# Mutational analysis of a minibinder against a bacterial zinc ribbon protein

The target is a bacterial zinc ribbon domain-containing protein, or possibly one domain of it. Its site combines loops bearing acidic residues with a C-terminal helix rich in hydrophobic side chains and lysines.

Target sequence: MKCPVCGAEIDPPLPIGRREHCEKCGADLHACRCCTFHDTSAYNECREPQADRVVDKEAANFCDYFEPSGIAGTGSGLSDKDKAKSALDDLFKK

Starting binder, 83 residues: GPMAELLRAAEREERRYRRLARERGVRERMAEPLRRAAAFRAILRQLVRSGAAAAFTRRDADEWLSKMMTFMRENFEEAVRNQ

A model of the two together, with the target as the first chain:
């Protein structure tokens, strides 16, 4: 994916957790600044009305609606497919 | 496509179990299953928006939905049984 802060190509694990940082610039990835709902013209700077208000838009948050904005143009097909499949398969294991 | 349909179904099931957990008083016991449901939704949204969802078939989507639904049901039943 492409870091929404610095533009570097990075490969964080899916799903992007609250503790993930850009390996290049150090920005928190699970933050409103990096979310597809981020909109500086909207209330709470967020297009998702059910999301709780967040004060620091650049800090890692606990938002349940977080959706990373930097994944357009995902990487090579086969490796990215296997990574996504593994992540999905692992979610419902005990 | 099938992954977009899966995403919508996963969103409905997540909302349904959040409501059920509240109504039955099992929010704490359901916290982890619901975190995994939210992670499932997040990955699916990321795949759909990136176009990577096209790599997966309807069979793939059906299998994941079935796993999600079974996982949520079993955890909810256990949570209610143990309150």
């Amino acid at each position: 994916m492409k870091c929404p802060v610095c533009g570097a190509e990075i490969d964080p694990p899916l799903p992007i957790g609250r503790r993930e940082h850009c390996e290049k610039c150090g920005a928190d990835l699970h933050a409103c600044r990096c979310c597809t709902f981020h909109d500086t013209s909207a209330y709470n700077e967020c297009r998702e009305p059910q999301a709780d208000r967040v004060v620091d838009k650049e800090a890692a948050n606990f938002c349940d609606y977080f959706e990373p904005s930097g994944i357009a143009g995902t990487g090579s097909g086969l490796s990215d497919k296997d990574k996504a499949k593994s992540a999905l398969d692992d979610l419902f294991k005990k | 496509g099938p992954m977009a349909e899966l995403l919508r179904a996963a969103e409905r099931e997540e909302r349904r179990y959040r409501r059920l957990a509240r109504e039955r008083g099992v929010r704490e016991r359901m916290a982890e299953p619901l975190r995994r449901a939210a992670a499932f939704r997040a990955i699916l949204r990321q795949l759909v928006r990136s176009g990577a969802a096209a790599a997966f078939t309807r069979r793939d989507a059906d299998e994941w939905l079935s796993k999600m639904m079974t996982f949520m049901r079993e955890n909810f039943e256990e949570a209610v049984r143990n309150q």

The binder's second helix initially spans the target's loops and helix, while the following loop and third helix add contacts to that helix. Each round mutates the best design so far, called the reference. All structures and all gains, losses and neutral effects are computed, not measured.

## Round 1

Isoleucine in place of Arg36, tyrosine in place of Ile43 and glutamate in place of Asp60 enter together. Arg36 hydrogen-bonds to the backbone of target Leu91 and Lys93, Ile43 touches target Leu88, and Asp60 has no steady partner.

The mutant shows enhanced predicted binding and becomes the reference. In a shifted pose, Ile36 meets target Leu91 and Phe92, and Glu60 pairs with target Lys81. Tyr43 spans target Pro15, Gly17, Ala87, Leu88 and Leu91, while binder Gln46 gains a hydrogen bond to the backbone of target Ile16. Broader hydrophobic coverage probably helps, though no single mutation can be credited.

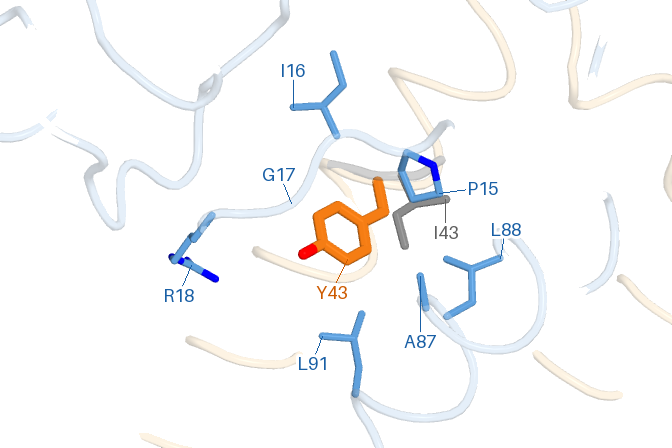
Tyrosine (orange, new) in place of Ile43 (gray, old), with target residues (blue) including Pro15, Gly17, Leu88 and Leu91. Only one of the repeated predictions is pictured each time, with dashes for its possible hydrogen bonds; only those that persist from model to model count as bonds in the text.

## Round 2

Methionine goes in place of Ala42, a second-helix residue that only grazes target Asp64 and Phe66.

So modified, the binder is predicted to bind more readily, and the mutation is kept. Met42 rests against both residues, and binder Arg41 gains contact with target Tyr65. The longer, flexible side chain likely fills space that alanine leaves empty.

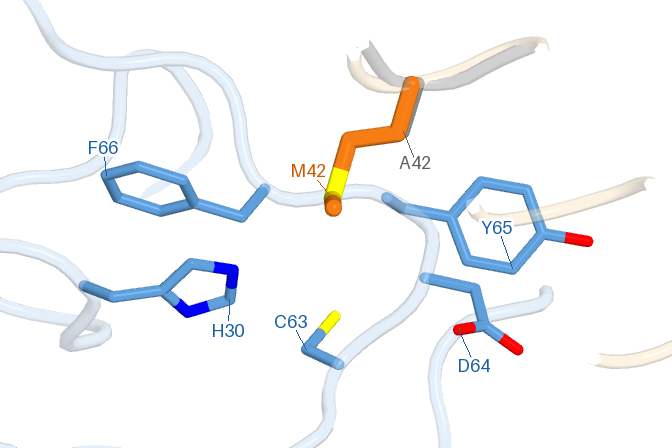
Methionine in place of Ala42, with target Cys63, Asp64, Tyr65 and Phe66.

## Round 3

This round combines alanine in place of Arg35, phenylalanine in place of Ala52 and arginine in place of Lys67. Arg35 brushes target Asp64, loop residue Ala52 touches target Gly75, and Lys67 pairs with target Asp89.

Modelled affinity appears far lower than that of the reference. Phe52 reaches target Ser76, Ser79, Asp80 and Lys81, and Arg67 keeps the salt bridge. However, binder Ser50 loses target Ile71 and Gly73, and binder Leu47 loses target Ala84. The bulky ring may displace the target's glycine-rich loop, although losing Arg35 could also matter.

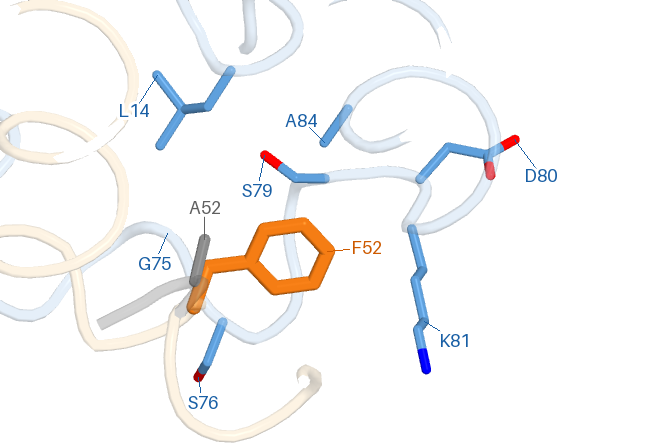
Phenylalanine in place of Ala52, with target Gly75, Ser76, Ser79, Asp80 and Lys81.

## Round 4

Isoleucine is tested in place of Phe56, a loop residue lying against target Lys81, Ala84 and Lys85.

With this mutation present, the binder's hold is expected to loosen sharply. No reliable complex emerges. A branched side chain may not cover the alanine and the lysines' hydrocarbon stems as the flat ring does.

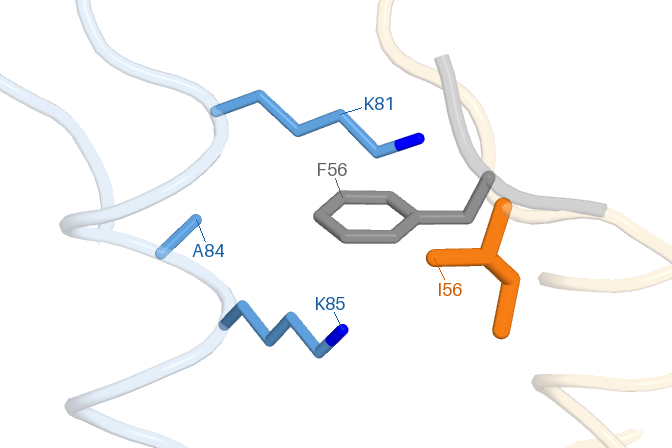
Isoleucine in place of Phe56, overlaid on the reference pose, with target Lys81, Ala84 and Lys85.

## Round 5

The mutations are glutamine in place of Met3, aspartate in place of Leu44 and leucine in place of Asn75. Leu44 contacts target Leu88, which Met3 only skims; Asn75 has no stable contact.

For this variant, predicted affinity declines steeply, and the pose is uncertain. Burying aspartate's charge beside a leucine is a plausible but unisolated cause.

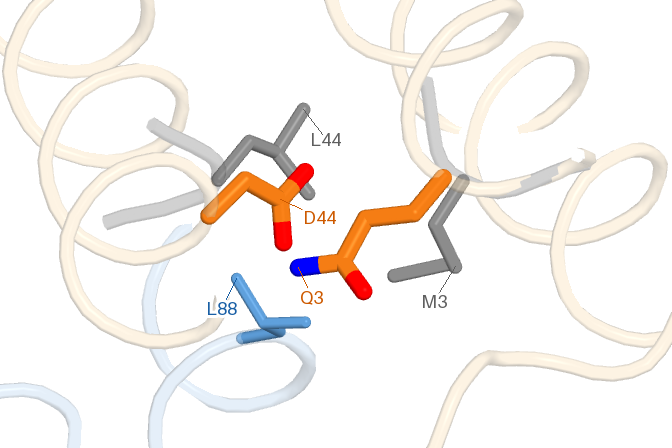
Aspartate in place of Leu44 and glutamine in place of Met3, overlaid on the reference pose, with target Leu88.

## Round 6

Threonine in place of Gln46 accompanies aspartate in place of Ser50 and tyrosine in place of Phe56. Gln46 contacts target Pro15, Ile16, Pro68 and Ile71. Ser50 touches target Ile71 and makes backbone hydrogen bonds with target Gly73, Thr74 and Gly75. Phe56 lies on the target helix.

Set against the reference, the variant is a much weaker predicted binder, with no dependable pose. Contacts with both the loops and the helix may suffer.

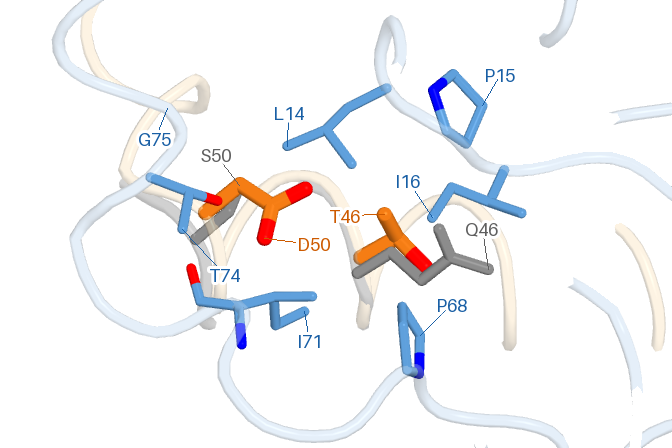
Threonine in place of Gln46 and aspartate in place of Ser50, overlaid on the reference pose, with target Pro15, Ile16, Ile71 and Gly75.

## Round 7

This variant carries leucine in place of Met42, methionine in place of Phe56 and histidine in place of Phe71. On the target, Met42 touches Asp64 and Phe66, Phe56 covers the Ala84 patch, and Phe71 meets Phe92.

The mutant's computed binding is greatly diminished, and its placement is unresolved. A poorer fit is plausible, but the three effects cannot be separated here.

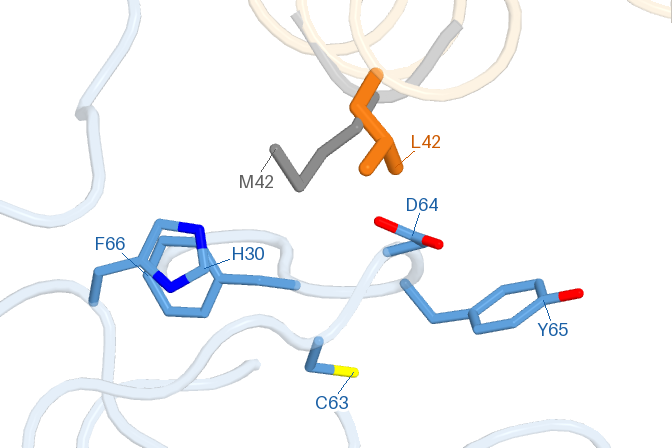
Leucine in place of Met42, overlaid on the reference pose, with target Asp64, Tyr65 and Phe66.

## Round 8

Alanine goes in place of Leu47, which sits among target Leu14, Ala84 and Leu88.

The binder is now predicted to bind far less readily, and no trustworthy pose is found. Shortening the side chain probably leaves a hydrophobic cavity where the target's loop and helix meet.

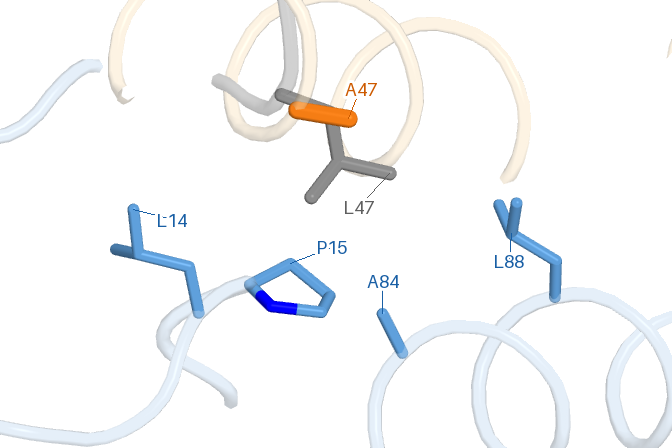
Alanine in place of Leu47, overlaid on the reference pose, with target Leu14, Ala84 and Leu88.

## Round 9

The sole mutation is phenylalanine in place of Arg35, which makes only glancing contact with target Asp64.

Predicted affinity seems far below that of the reference, and the binding geometry is uncertain. So slight a contact does not explain the loss, though positive charge near the acidic loop may be useful.

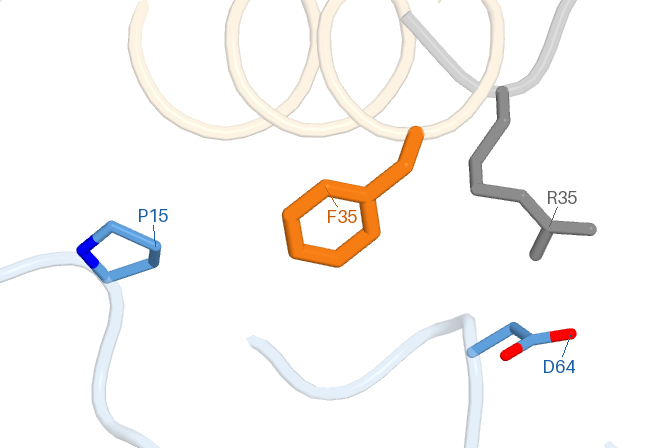
Phenylalanine in place of Arg35, with target Pro15 and Asp64.

## Round 10

Alanine is tested in place of Gln46, which nestles among target Pro15, Pro68 and Ile71 and hydrogen-bonds to the backbone of target Ile16.

With alanine here, the modelled hold loosens greatly, leaving no reliable pose. Glutamine probably supplies both the reach to contact these loops and an amide to bond with the backbone.

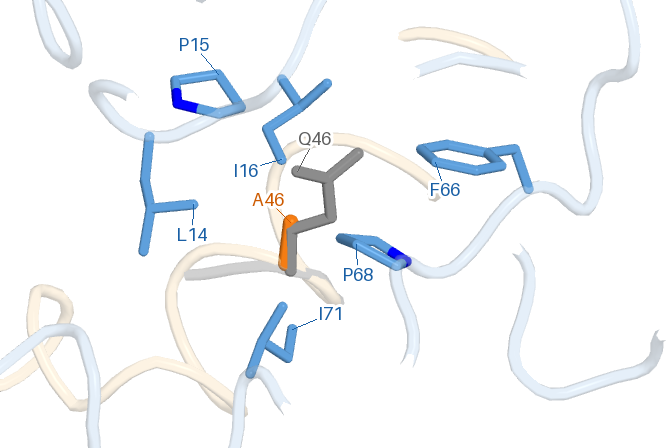
Alanine in place of Gln46, overlaid on the reference pose, with target Pro15, Ile16, Pro68 and Ile71.

## Round 11

Histidine in place of Phe71 is examined alone, at the third-helix position facing target Phe92.

For this variant, predicted affinity holds roughly steady, and the reference is retained. His71 still touches target Phe92, now joined by binder Lys67. A more polar ring seems acceptable, which points to positions 42 or 56 for the loss in round 7.

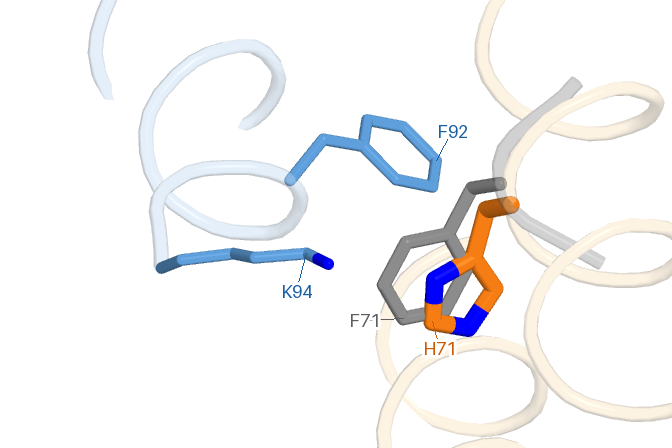
Histidine in place of Phe71, with target Phe92 and Lys94.

## Round 12

Tyrosine in place of Arg35 joins tyrosine in place of Arg49 and methionine in place of Phe71. Arg35 grazes target Asp64, Arg49 forms a salt bridge with target Glu67, and Phe71 contacts target Phe92.

Against the reference, this is a far weaker binder in the prediction, with no settled pose. Removing positive charges that face the acidic loop may be responsible.

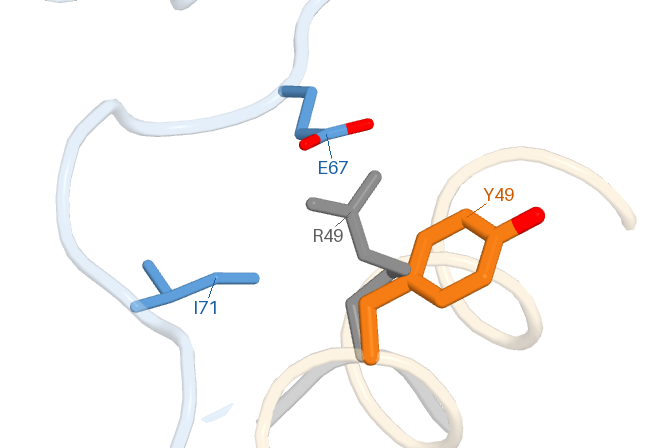
Tyrosine in place of Arg49, overlaid on the reference pose, with target Glu67 and Ile71.

## Round 13

The mutations are valine in place of Ala39, methionine in place of Phe56 and leucine in place of Phe71. The original residues meet the target helix at Leu91, around Ala84 and at Phe92, respectively.

The mutant shows severely diminished predicted binding and cannot be placed reliably. Valine may crowd a close contact, and losing the Phe56 ring is another candidate cause.

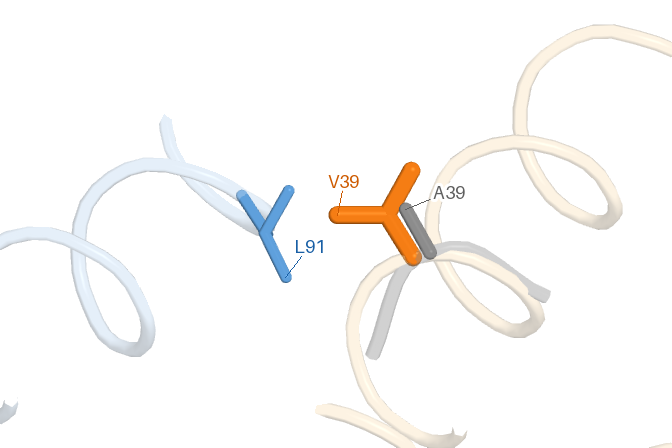
Valine in place of Ala39, overlaid on the reference pose, with target Leu91.

## Round 14

This round introduces aspartate in place of Ala38, histidine in place of Phe40 and arginine in place of Glu60. Ala38 touches target Asp64, Phe40 covers target Leu88, Leu91 and Phe92, and Glu60 pairs with target Lys81 and Lys85.

Thus altered, the binder is expected to bind much less readily, and its pose is doubtful. Like charges probably repel at positions 38 and 60, while histidine may suit the hydrophobic patch poorly.

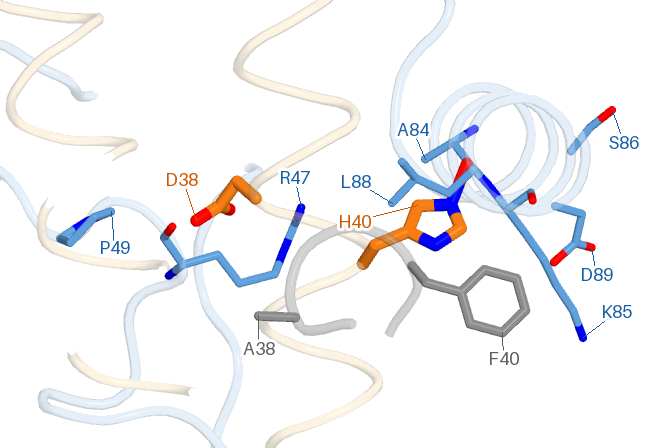
Histidine in place of Phe40 and aspartate in place of Ala38, with target Arg47, Pro49, Lys85 and Leu88.

## Round 15

Leucine in place of Gln46 comes with tyrosine in place of Ser50 and glutamate in place of Asn75. Gln46 and Ser50 hydrogen-bond to the backbone of the target's loops, whereas Asn75 lacks a steady partner.

Computed affinity appears much lower than that of the reference. Leu46 contacts target Glu67, Pro68 and Leu78, Tyr50 meets target Gly73 and Leu78, and Glu75 pairs with target Lys94. The loop hydrogen bonds disappear, as does the contact of binder Ala39 with target Leu91. The new contacts apparently cannot compensate.

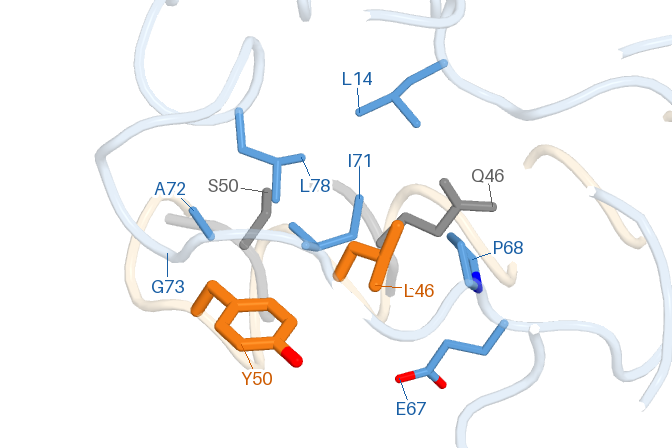
Leucine in place of Gln46 and tyrosine in place of Ser50, with target Glu67, Pro68, Gly73 and Leu78.

## Round 16

The variant has tyrosine in place of Phe40, arginine in place of Leu65 and glutamate in place of Phe71. Phe40 covers target Leu88, Leu91 and Phe92, Phe71 also touches target Phe92, and Leu65 has no stable contact.

Provided all three are present, the hold is predicted to tighten, and this design becomes the reference. Tyr40 and Glu71 preserve the packing, Glu71 adds a salt bridge to target Lys94, and Arg65 remains unengaged. Binder Met42 extends to target Cys63 and Tyr65, while binder Arg41 loses target Tyr65 and binder Lys67 loses its bridge to target Asp89. The new charge pair may contribute, but it is not tested alone.

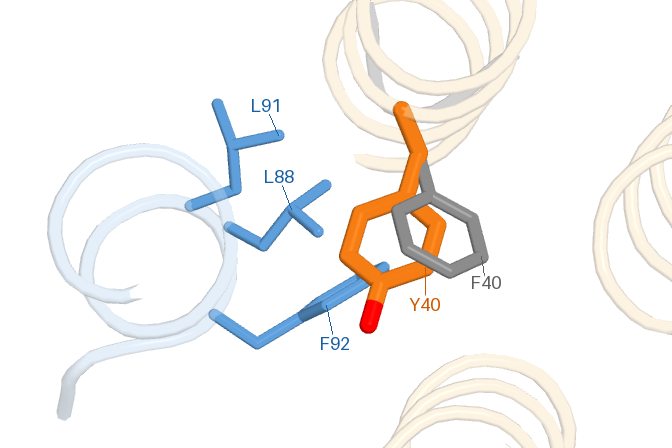
Tyrosine in place of Phe40, with target Leu88, Leu91 and Phe92.

## Round 17

Isoleucine goes in place of Glu60, the third-helix residue that forms salt bridges with target Lys81 and Lys85.

For this variant, modelled affinity declines sharply, and no credible pose remains. Isoleucine cannot pair with the lysines, suggesting that negative charge matters here.

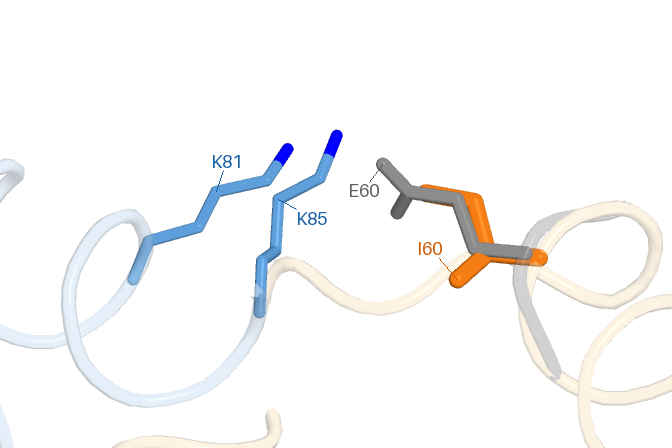
Isoleucine in place of Glu60, overlaid on the reference pose, with target Lys81 and Lys85.

## Round 18

Alanine in place of Arg12 is combined with glutamate in place of both Ala54 and Arg59. These residues lie in the first helix, loop and third helix, respectively, and none steadily contacts the target.

Set against the reference, the variant is a roughly equivalent predicted binder and is not adopted. The new residues also lack steady contacts, which probably explains the neutral result.

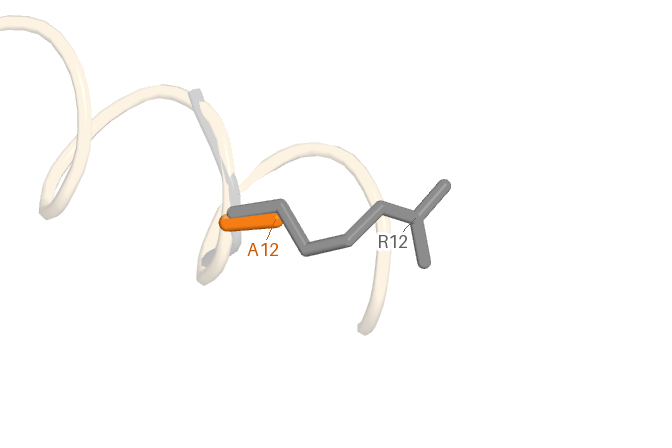
Alanine in place of Arg12, with no target residue near enough to be drawn.

## Final design and interface preferences

The best design is that of round 16, with a confidently modelled interface and far better predicted binding than the start. It carries Ile36, Tyr43 and Glu60 from round 1, Met42 from round 2, and Tyr40, Arg65 and Glu71 from round 16.

Final sequence: GPMAELLRAAEREERRYRRLARERGVRERMAEPLRIAAAYRMYLRQLVRSGAAAAFTRREADEWRSKMMTEMRENFEEAVRNQ

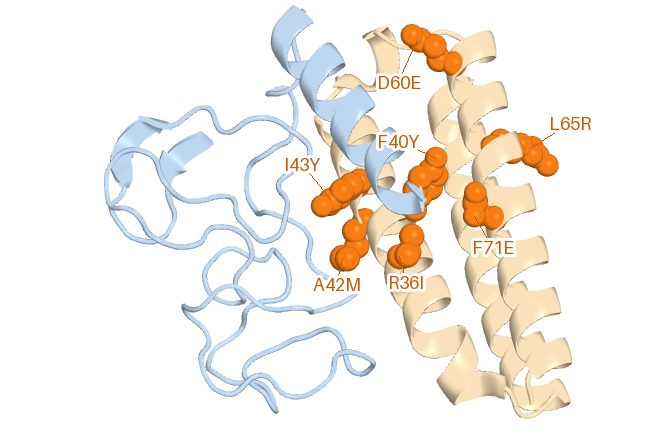
The final complex, with the target pale blue, the binder pale orange and side chains that differ from the start as orange spheres.

The predictions favor a broad hydrophobic face against target Leu88, Leu91 and Phe92, built from binder Ile36, a small Ala39, an aromatic residue at 40 and Leu44, with support from binder Trp64 and Met68. Large side chains at binder Tyr43 and Leu47 link the target's helix to its loop around Pro15, and binder Phe56 lays a ring beside target Ala84.

Along the target's loops, the favored binder residues are a long, flexible Met42, a hydrogen-bonding Gln46, and small Ser50 and Ala52, whose backbones bond to the glycine-rich stretch. Charges are best kept complementary, with binder arginines at 35, 41, 45 and 49 toward target Asp64 and Glu67, and glutamates at 60 and 71 toward the target's lysines.

The predictions argue against trimming binder Gln46 or Leu47 to alanine, putting isoleucine at 56 or 60, or putting phenylalanine at 35. Less directly, since the evidence comes from combined mutations, they disfavor acidic residues at 38 and 44 and bulky rings at 50 and 52.